User: The target is the alkyl hydroperoxide reductase AhpD from Rhodopseudomonas palustris. Its site mixes greasy side chains with charges and exposed backbone. How can a binder cover the former while satisfying the latter?

Target: MTIEVLKERIPDFAKDVRLNLSSMASDETLGEQTKYGLLVATAIATRNVEVIAAIEAEAAGKLSPAALGAAKSAAAIMAMNNVYYRFVHLASNKDYATMPARLRMNVIANPGVDKADFELWSLAVSAINGCGMCIDSHEKVLLQAGVSTAAIQTAVRFAAIMQSVAVSIEAGAASLAVAAE

Starting minibinder: NLSEEERKLYRFIMKEYFESLEDFYDEIIADPEMKRMYQRLIELKEQPTKEAFKEFMKVYDELVAKIVKALQ

The predicted pose of the binder on its target:
């Protein structure tokens, strides 16, 4: 399953989402590894298996095994960090911010790919998961590394599109399931 | 003149990055140059300033590069 097949799964009530998916698919501003790692990481963050399968198929042959693994790791580790650090940020008791997390996150030190790519993918996943503290942290590191605000904005735009695709497909599938009963 | 929020953000980033090195500690302390870099990171993470953050990230990147090379 590829992006073209995924477009067919988007119902007519979400045709703007279909148009946005087409624009994302043809966007070449980020470079190949950066773009396709971002697509894989954000697809996994949606938790929609149909979206994940289609995006991994689209990324096949465009990502080295190391880059594919790093994109998956970004989604997995941010799923953990976005919960924990959102808790740290939201809790009125600020003692937690100074306590050791005691969570293994070795991939942050050695992701096996360009560290700016891993950080950008992690920011985009953090946007989907809604961890403001994580977003600010990733942005600060990215800006220090010389990544432009335009690139960061594009990564977040792709995350927003990916989430809307997953929601649209699920909404359409729920209607069909009810009708079949 | 950093705001309190910026100081908290720098402190948070440096703490998180420093903790990402925990499982490489044995490799780090076995090499005098890596150990010196590690000690420098300890000093910098206690200084929530833009200058300390910039040096921290530079030293961190150099240390990680050495760790990766040593693991090959």

Advisor: Individual swaps offer clues. All structures and effects here are computed predictions, not measurements. Each design modifies the baseline, the best binder so far.

User: What happens on swapping binder tyrosine 17 to tryptophan?

Advisor: Predicted affinity decreases. Tyr17, in helix 1, lies against the target's Ile108 and Val141 and hydrogen-bonds to its Glu119. Tryptophan keeps only Val141, suggesting that a larger ring cannot replace tyrosine's shape and hydroxyl.

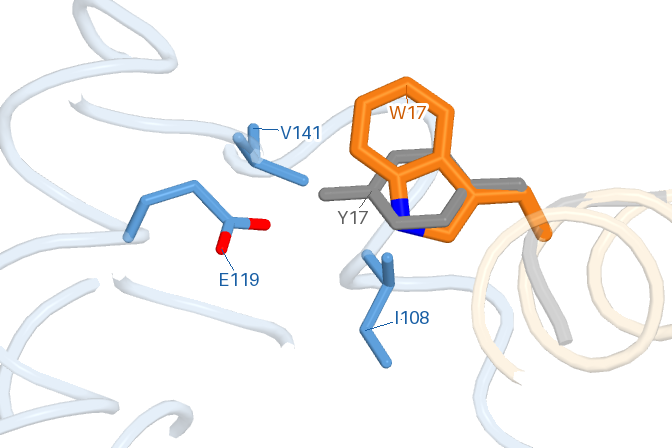
Tyrosine 17 (gray) to tryptophan (orange), with target Ile108, Glu119 and Val141 (blue). The close-ups each come from a single predicted structure, whose polar contacts are dashed; some don't hold up in repeat predictions, and the text doesn't count them.

User: And lysine 54 to asparagine?

Advisor: The predicted effect is neutral, so lysine stays. This helix 3 residue largely loses contact with the target's Gln144, while binder Glu6 gains a salt bridge to target Lys140, perhaps compensating.

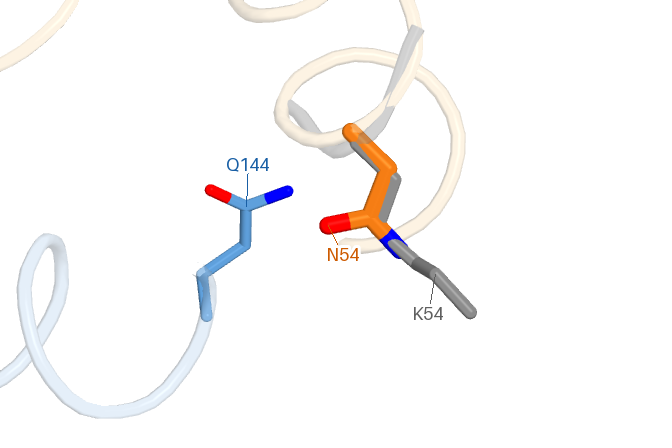
Lysine 54 to asparagine, with target Gln144.

User: Valine 68 to glutamine?

Advisor: Predicted affinity holds steady. Glutamine keeps valine's contact with target Asn110 and adds a hydrogen bond, but binder Asp61 loses its salt bridge to target Lys115. The two may cancel.

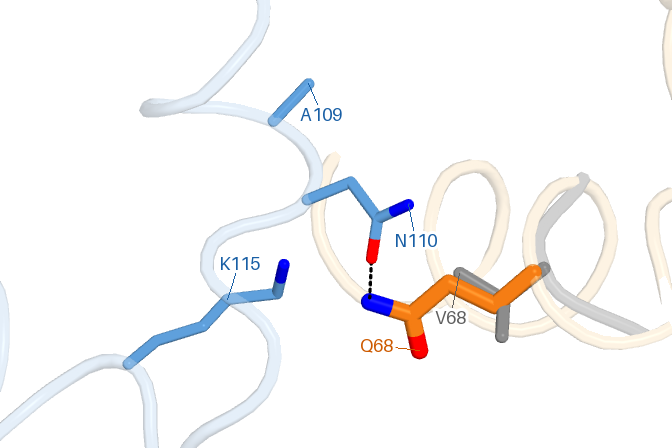
Valine 68 to glutamine, with target Ala109, Asn110 and Lys115.

User: What about tyrosine 60 to isoleucine?

Advisor: There is little predicted change. Tyrosine touches the target's Ala109, whereas isoleucine finds no lasting partner. Several helix 1 contacts shift too, but this ring seems dispensable.

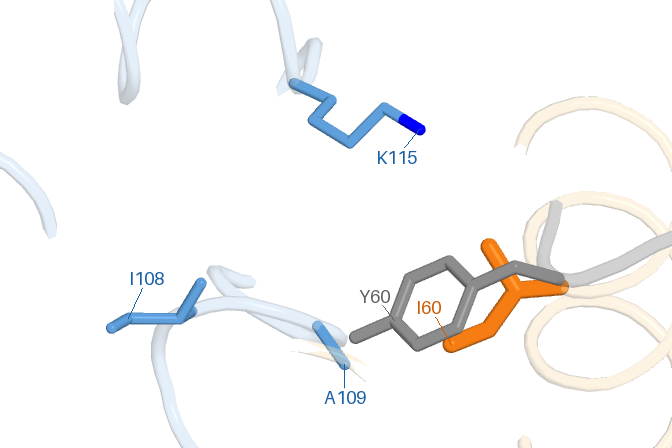
Tyrosine 60 to isoleucine, with target Ile108, Ala109 and Lys115.

User: How does a design combining tyrosine 17 to leucine and glutamate 19 to tyrosine fare?

Advisor: The predicted effect is negative. Leucine loses the bond to target Glu119 and only grazes Ile108 and Val141. The new Tyr19 rests on target Pro100, which glutamate hardly reaches. This design alone cannot separate the two swaps.

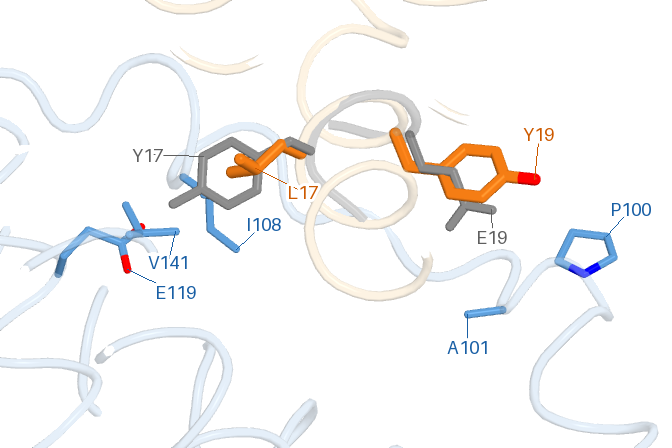
Tyrosine 17 to leucine and glutamate 19 to tyrosine, with target Pro100, Ile108, Glu119 and Val141.

User: Phenylalanine 53 to glutamine?

Advisor: This decreases predicted affinity. From helix 3, the ring covers the target's Lys140, Val141 and Gln144. Glutamine offers just a hydrogen bond to Gln144, probably a poor return for the lost nonpolar packing.

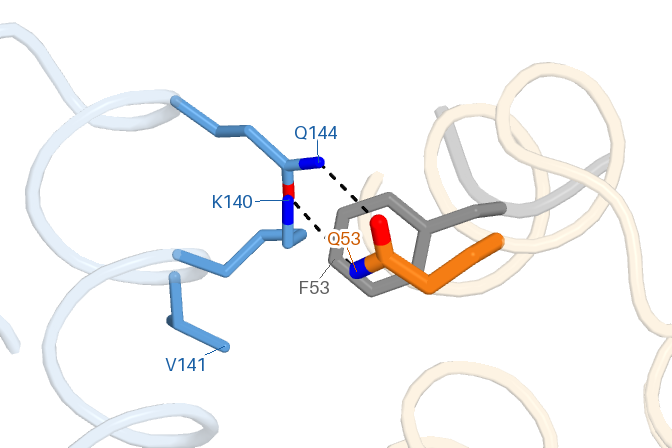
Phenylalanine 53 to glutamine, with target Lys140, Val141 and Gln144.

User: What does isoleucine 13 to valine do?

Advisor: It leaves predicted affinity about level. One carbon shorter, valine still reaches target Ser137 but no longer Lys140 or Val141. New polar contacts from binder Glu6 and Tyr60 may offset that.

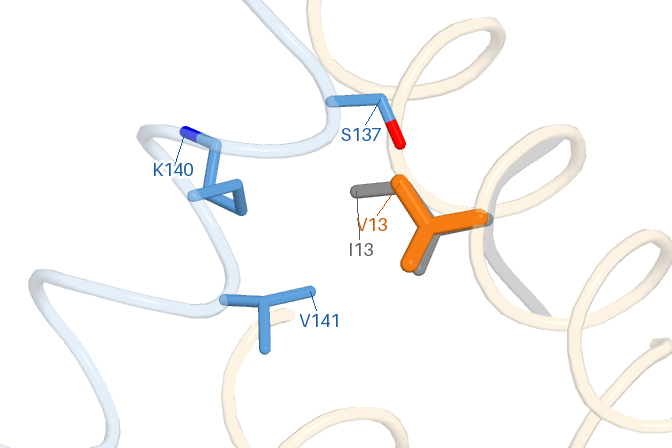
Isoleucine 13 to valine, with target Ser137, Lys140 and Val141.

User: And leucine 21 to aspartate with aspartate 61 to glutamate?

Advisor: Predicted affinity decreases sharply. In the baseline, Leu21 only brushes target Ala109, and Asp61 pairs with target Lys115. The new binder cannot be placed reliably, so contacts give no explanation. A charge at 21 might disturb the binder's own packing, but either swap could be responsible.

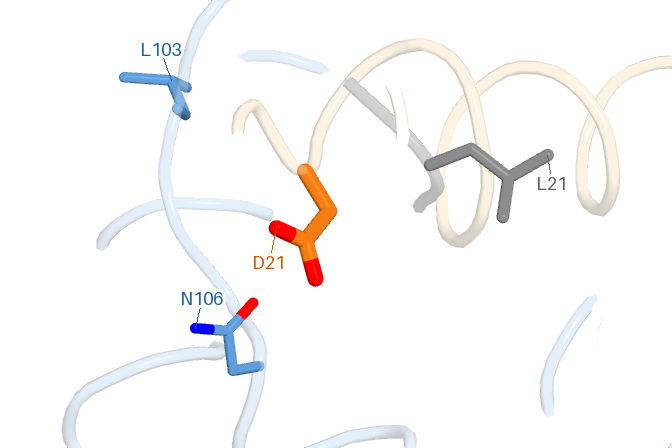
Leucine 21 to aspartate, with the old binder overlaid on the new pose, beside target Leu103 and Asn106.

User: Glutamate 19 to leucine?

Advisor: The prediction is essentially unchanged. Glutamate skims the target's Pro100 and Ala101, and leucine skims its Tyr85. Neither engages closely, as expected at an interface's edge.

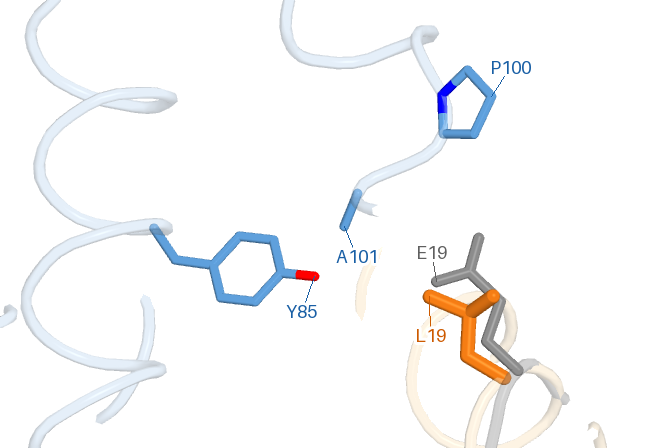
Glutamate 19 to leucine, with target Tyr85, Pro100 and Ala101.

User: What about tyrosine 17 to isoleucine?

Advisor: The predicted effect is strongly negative. No trustworthy arrangement emerges, leaving the new contacts unknown. Like tryptophan and leucine, isoleucine lacks the hydroxyl that reaches target Glu119, though that does not explain the steeper drop.

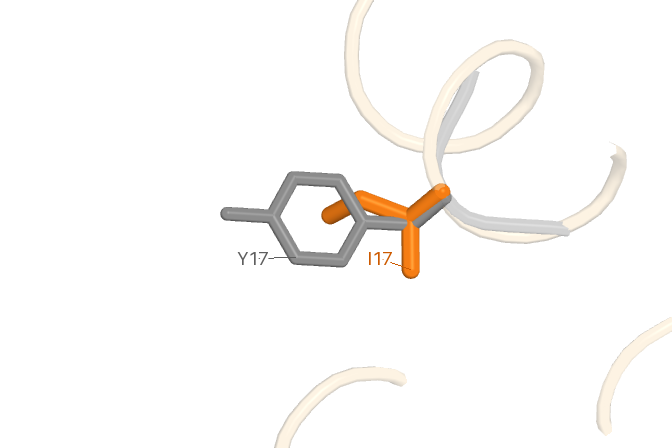
Tyrosine 17 to isoleucine, with the old binder overlaid on the new pose.

User: And glutamate 19 to tyrosine by itself?

Advisor: Predicted affinity stays about the same. Tyrosine forms no persistent contact to replace glutamate's marginal ones. This points to Leu17 as the likely liability in the earlier pair.

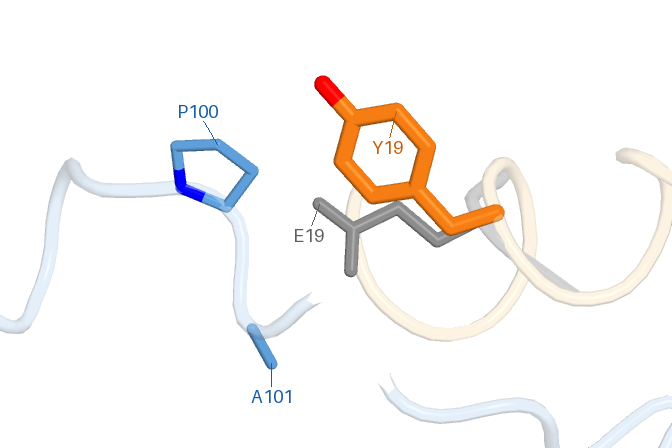
Glutamate 19 to tyrosine, with target Pro100 and Ala101.

User: Lysine 15 to tyrosine?

Advisor: Predicted affinity decreases, and the starting binder remains the baseline. Lysine hydrogen-bonds to the backbone of Met99 in a target loop, while tyrosine holds on to nothing. A flexible amine probably suits that loop better. However, other designs lose this bond without penalty, so it cannot be the whole reason.

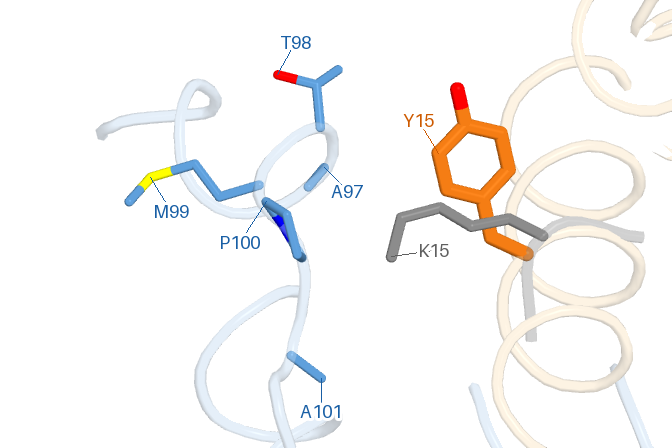
Lysine 15 to tyrosine, with target Ala97 through Ala101.

User: How does valine 64 to threonine fare?

Advisor: Predicted affinity increases, and Thr64 enters the baseline. Similar to valine in shape, threonine preserves this helix 3 contact with target Ala109 and adds a hydrogen bond to target Lys115. Gaining a polar partner while keeping the fit plausibly explains the benefit.

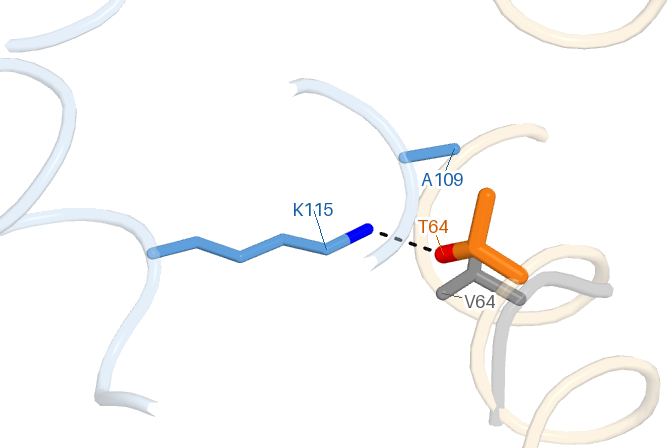
Valine 64 to threonine, with target Ala109 and Lys115.

User: Aspartate 23 to glycine?

Advisor: Against the new baseline, the predicted effect is negative, so Asp23 stays. It nestles against a target loop, forming a salt bridge with Arg104 and a hydrogen bond with Asn106. Glycine manages only a backbone bond to Asn106. It gives up the charge pairing and may also loosen helix 1.

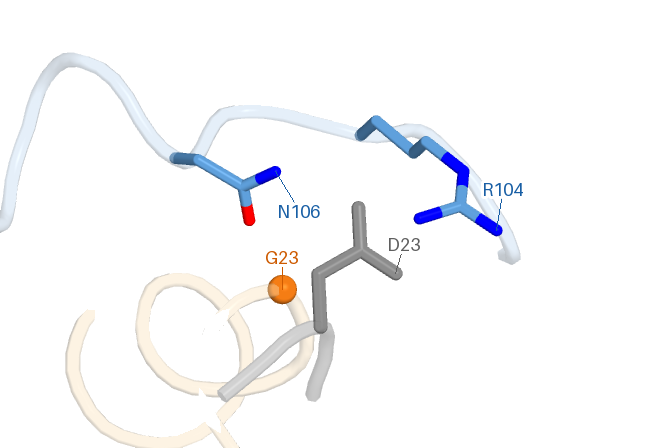
Aspartate 23 to glycine, with target Arg104 and Asn106.

User: What about lysine 8 to glutamate with phenylalanine 24 to tyrosine?

Advisor: The pair has a positive predicted effect, and both swaps carry forward. Phenylalanine touches target Asn106, and tyrosine extends that contact to Ala109. Neither residue at position 8 engages the target consistently, but reversing a charge can act at a distance, so the credit cannot be assigned.

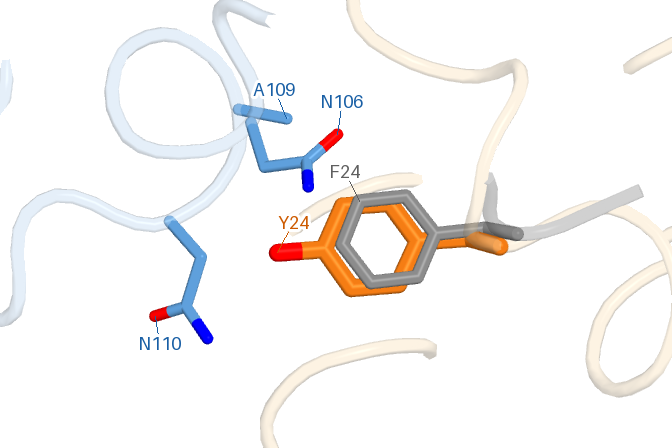
Phenylalanine 24 to tyrosine, with target Asn106, Ala109 and Asn110.

User: And glutamate 16 to tyrosine?

Advisor: This increases predicted affinity and joins the baseline. Tyrosine retains glutamate's hydrogen bond to target Asn81 and its contacts with Tyr85 and Met105, and also reaches Ile108. A neutral ring with a polar tip probably suits these largely nonpolar surroundings better than a carboxylate. Binder Tyr24 also gains a bond to the target's backbone at Asn106, while binder Tyr60 loses one at Ala109.

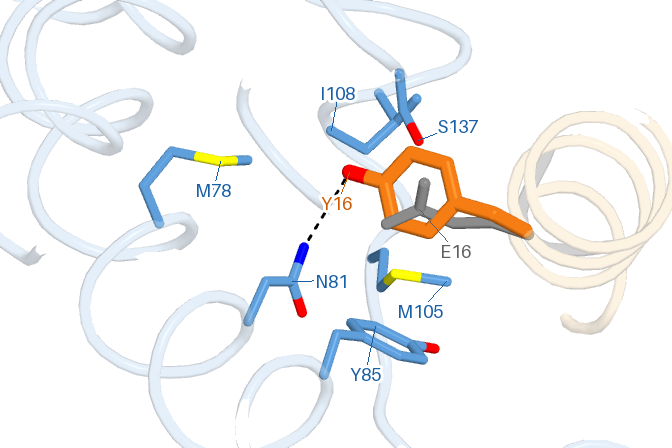
Glutamate 16 to tyrosine, with target Asn81, Tyr85, Met105 and Ile108.

User: Which design is best overall?

Advisor: The one combining lysine 8 to glutamate, glutamate 16 to tyrosine, phenylalanine 24 to tyrosine and valine 64 to threonine. Its predicted affinity is far above the starting binder's, and its interface is modelled with confidence.

Final sequence: NLSEEERELYRFIMKYYFESLEDYYDEIIADPEMKRMYQRLIELKEQPTKEAFKEFMKVYDELTAKIVKALQ

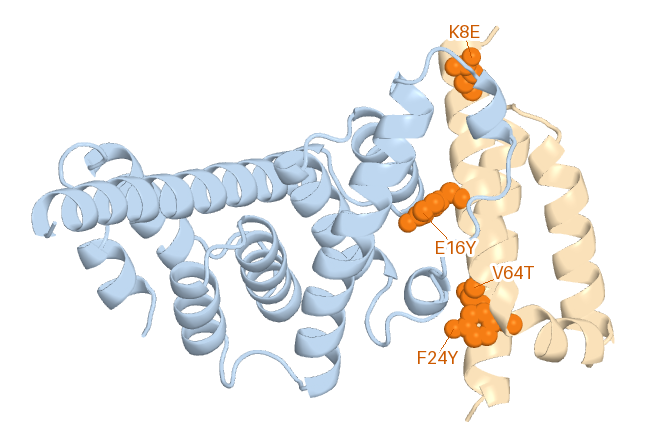
The final complex, with the target pale blue, the binder pale orange and the changed side chains as orange spheres.

User: So what does this target want from a binder?

Advisor: The predictions favor side chains that pack and hydrogen-bond at once. On helix 1, that means Tyr16 and Tyr17, covering the target's patch around Ile108 while bonding to its Asn81 and Glu119. Lys15 and Asp23 supply polar partners for the target's Met99 backbone, Arg104 and Asn106. Tyr24 is favored together with Glu8. Helix 3 does best with an aromatic ring at 53, over target Val141, and a small hydroxyl-bearing residue at 64, beside target Lys115.

Binder positions 13, 19, 54, 60 and 68 tolerate the swaps tried, without gain. The predictions discourage tryptophan or aliphatic residues at 17, tyrosine at 15, glycine at 23, glutamine at 53, and Asp21 combined with Glu61.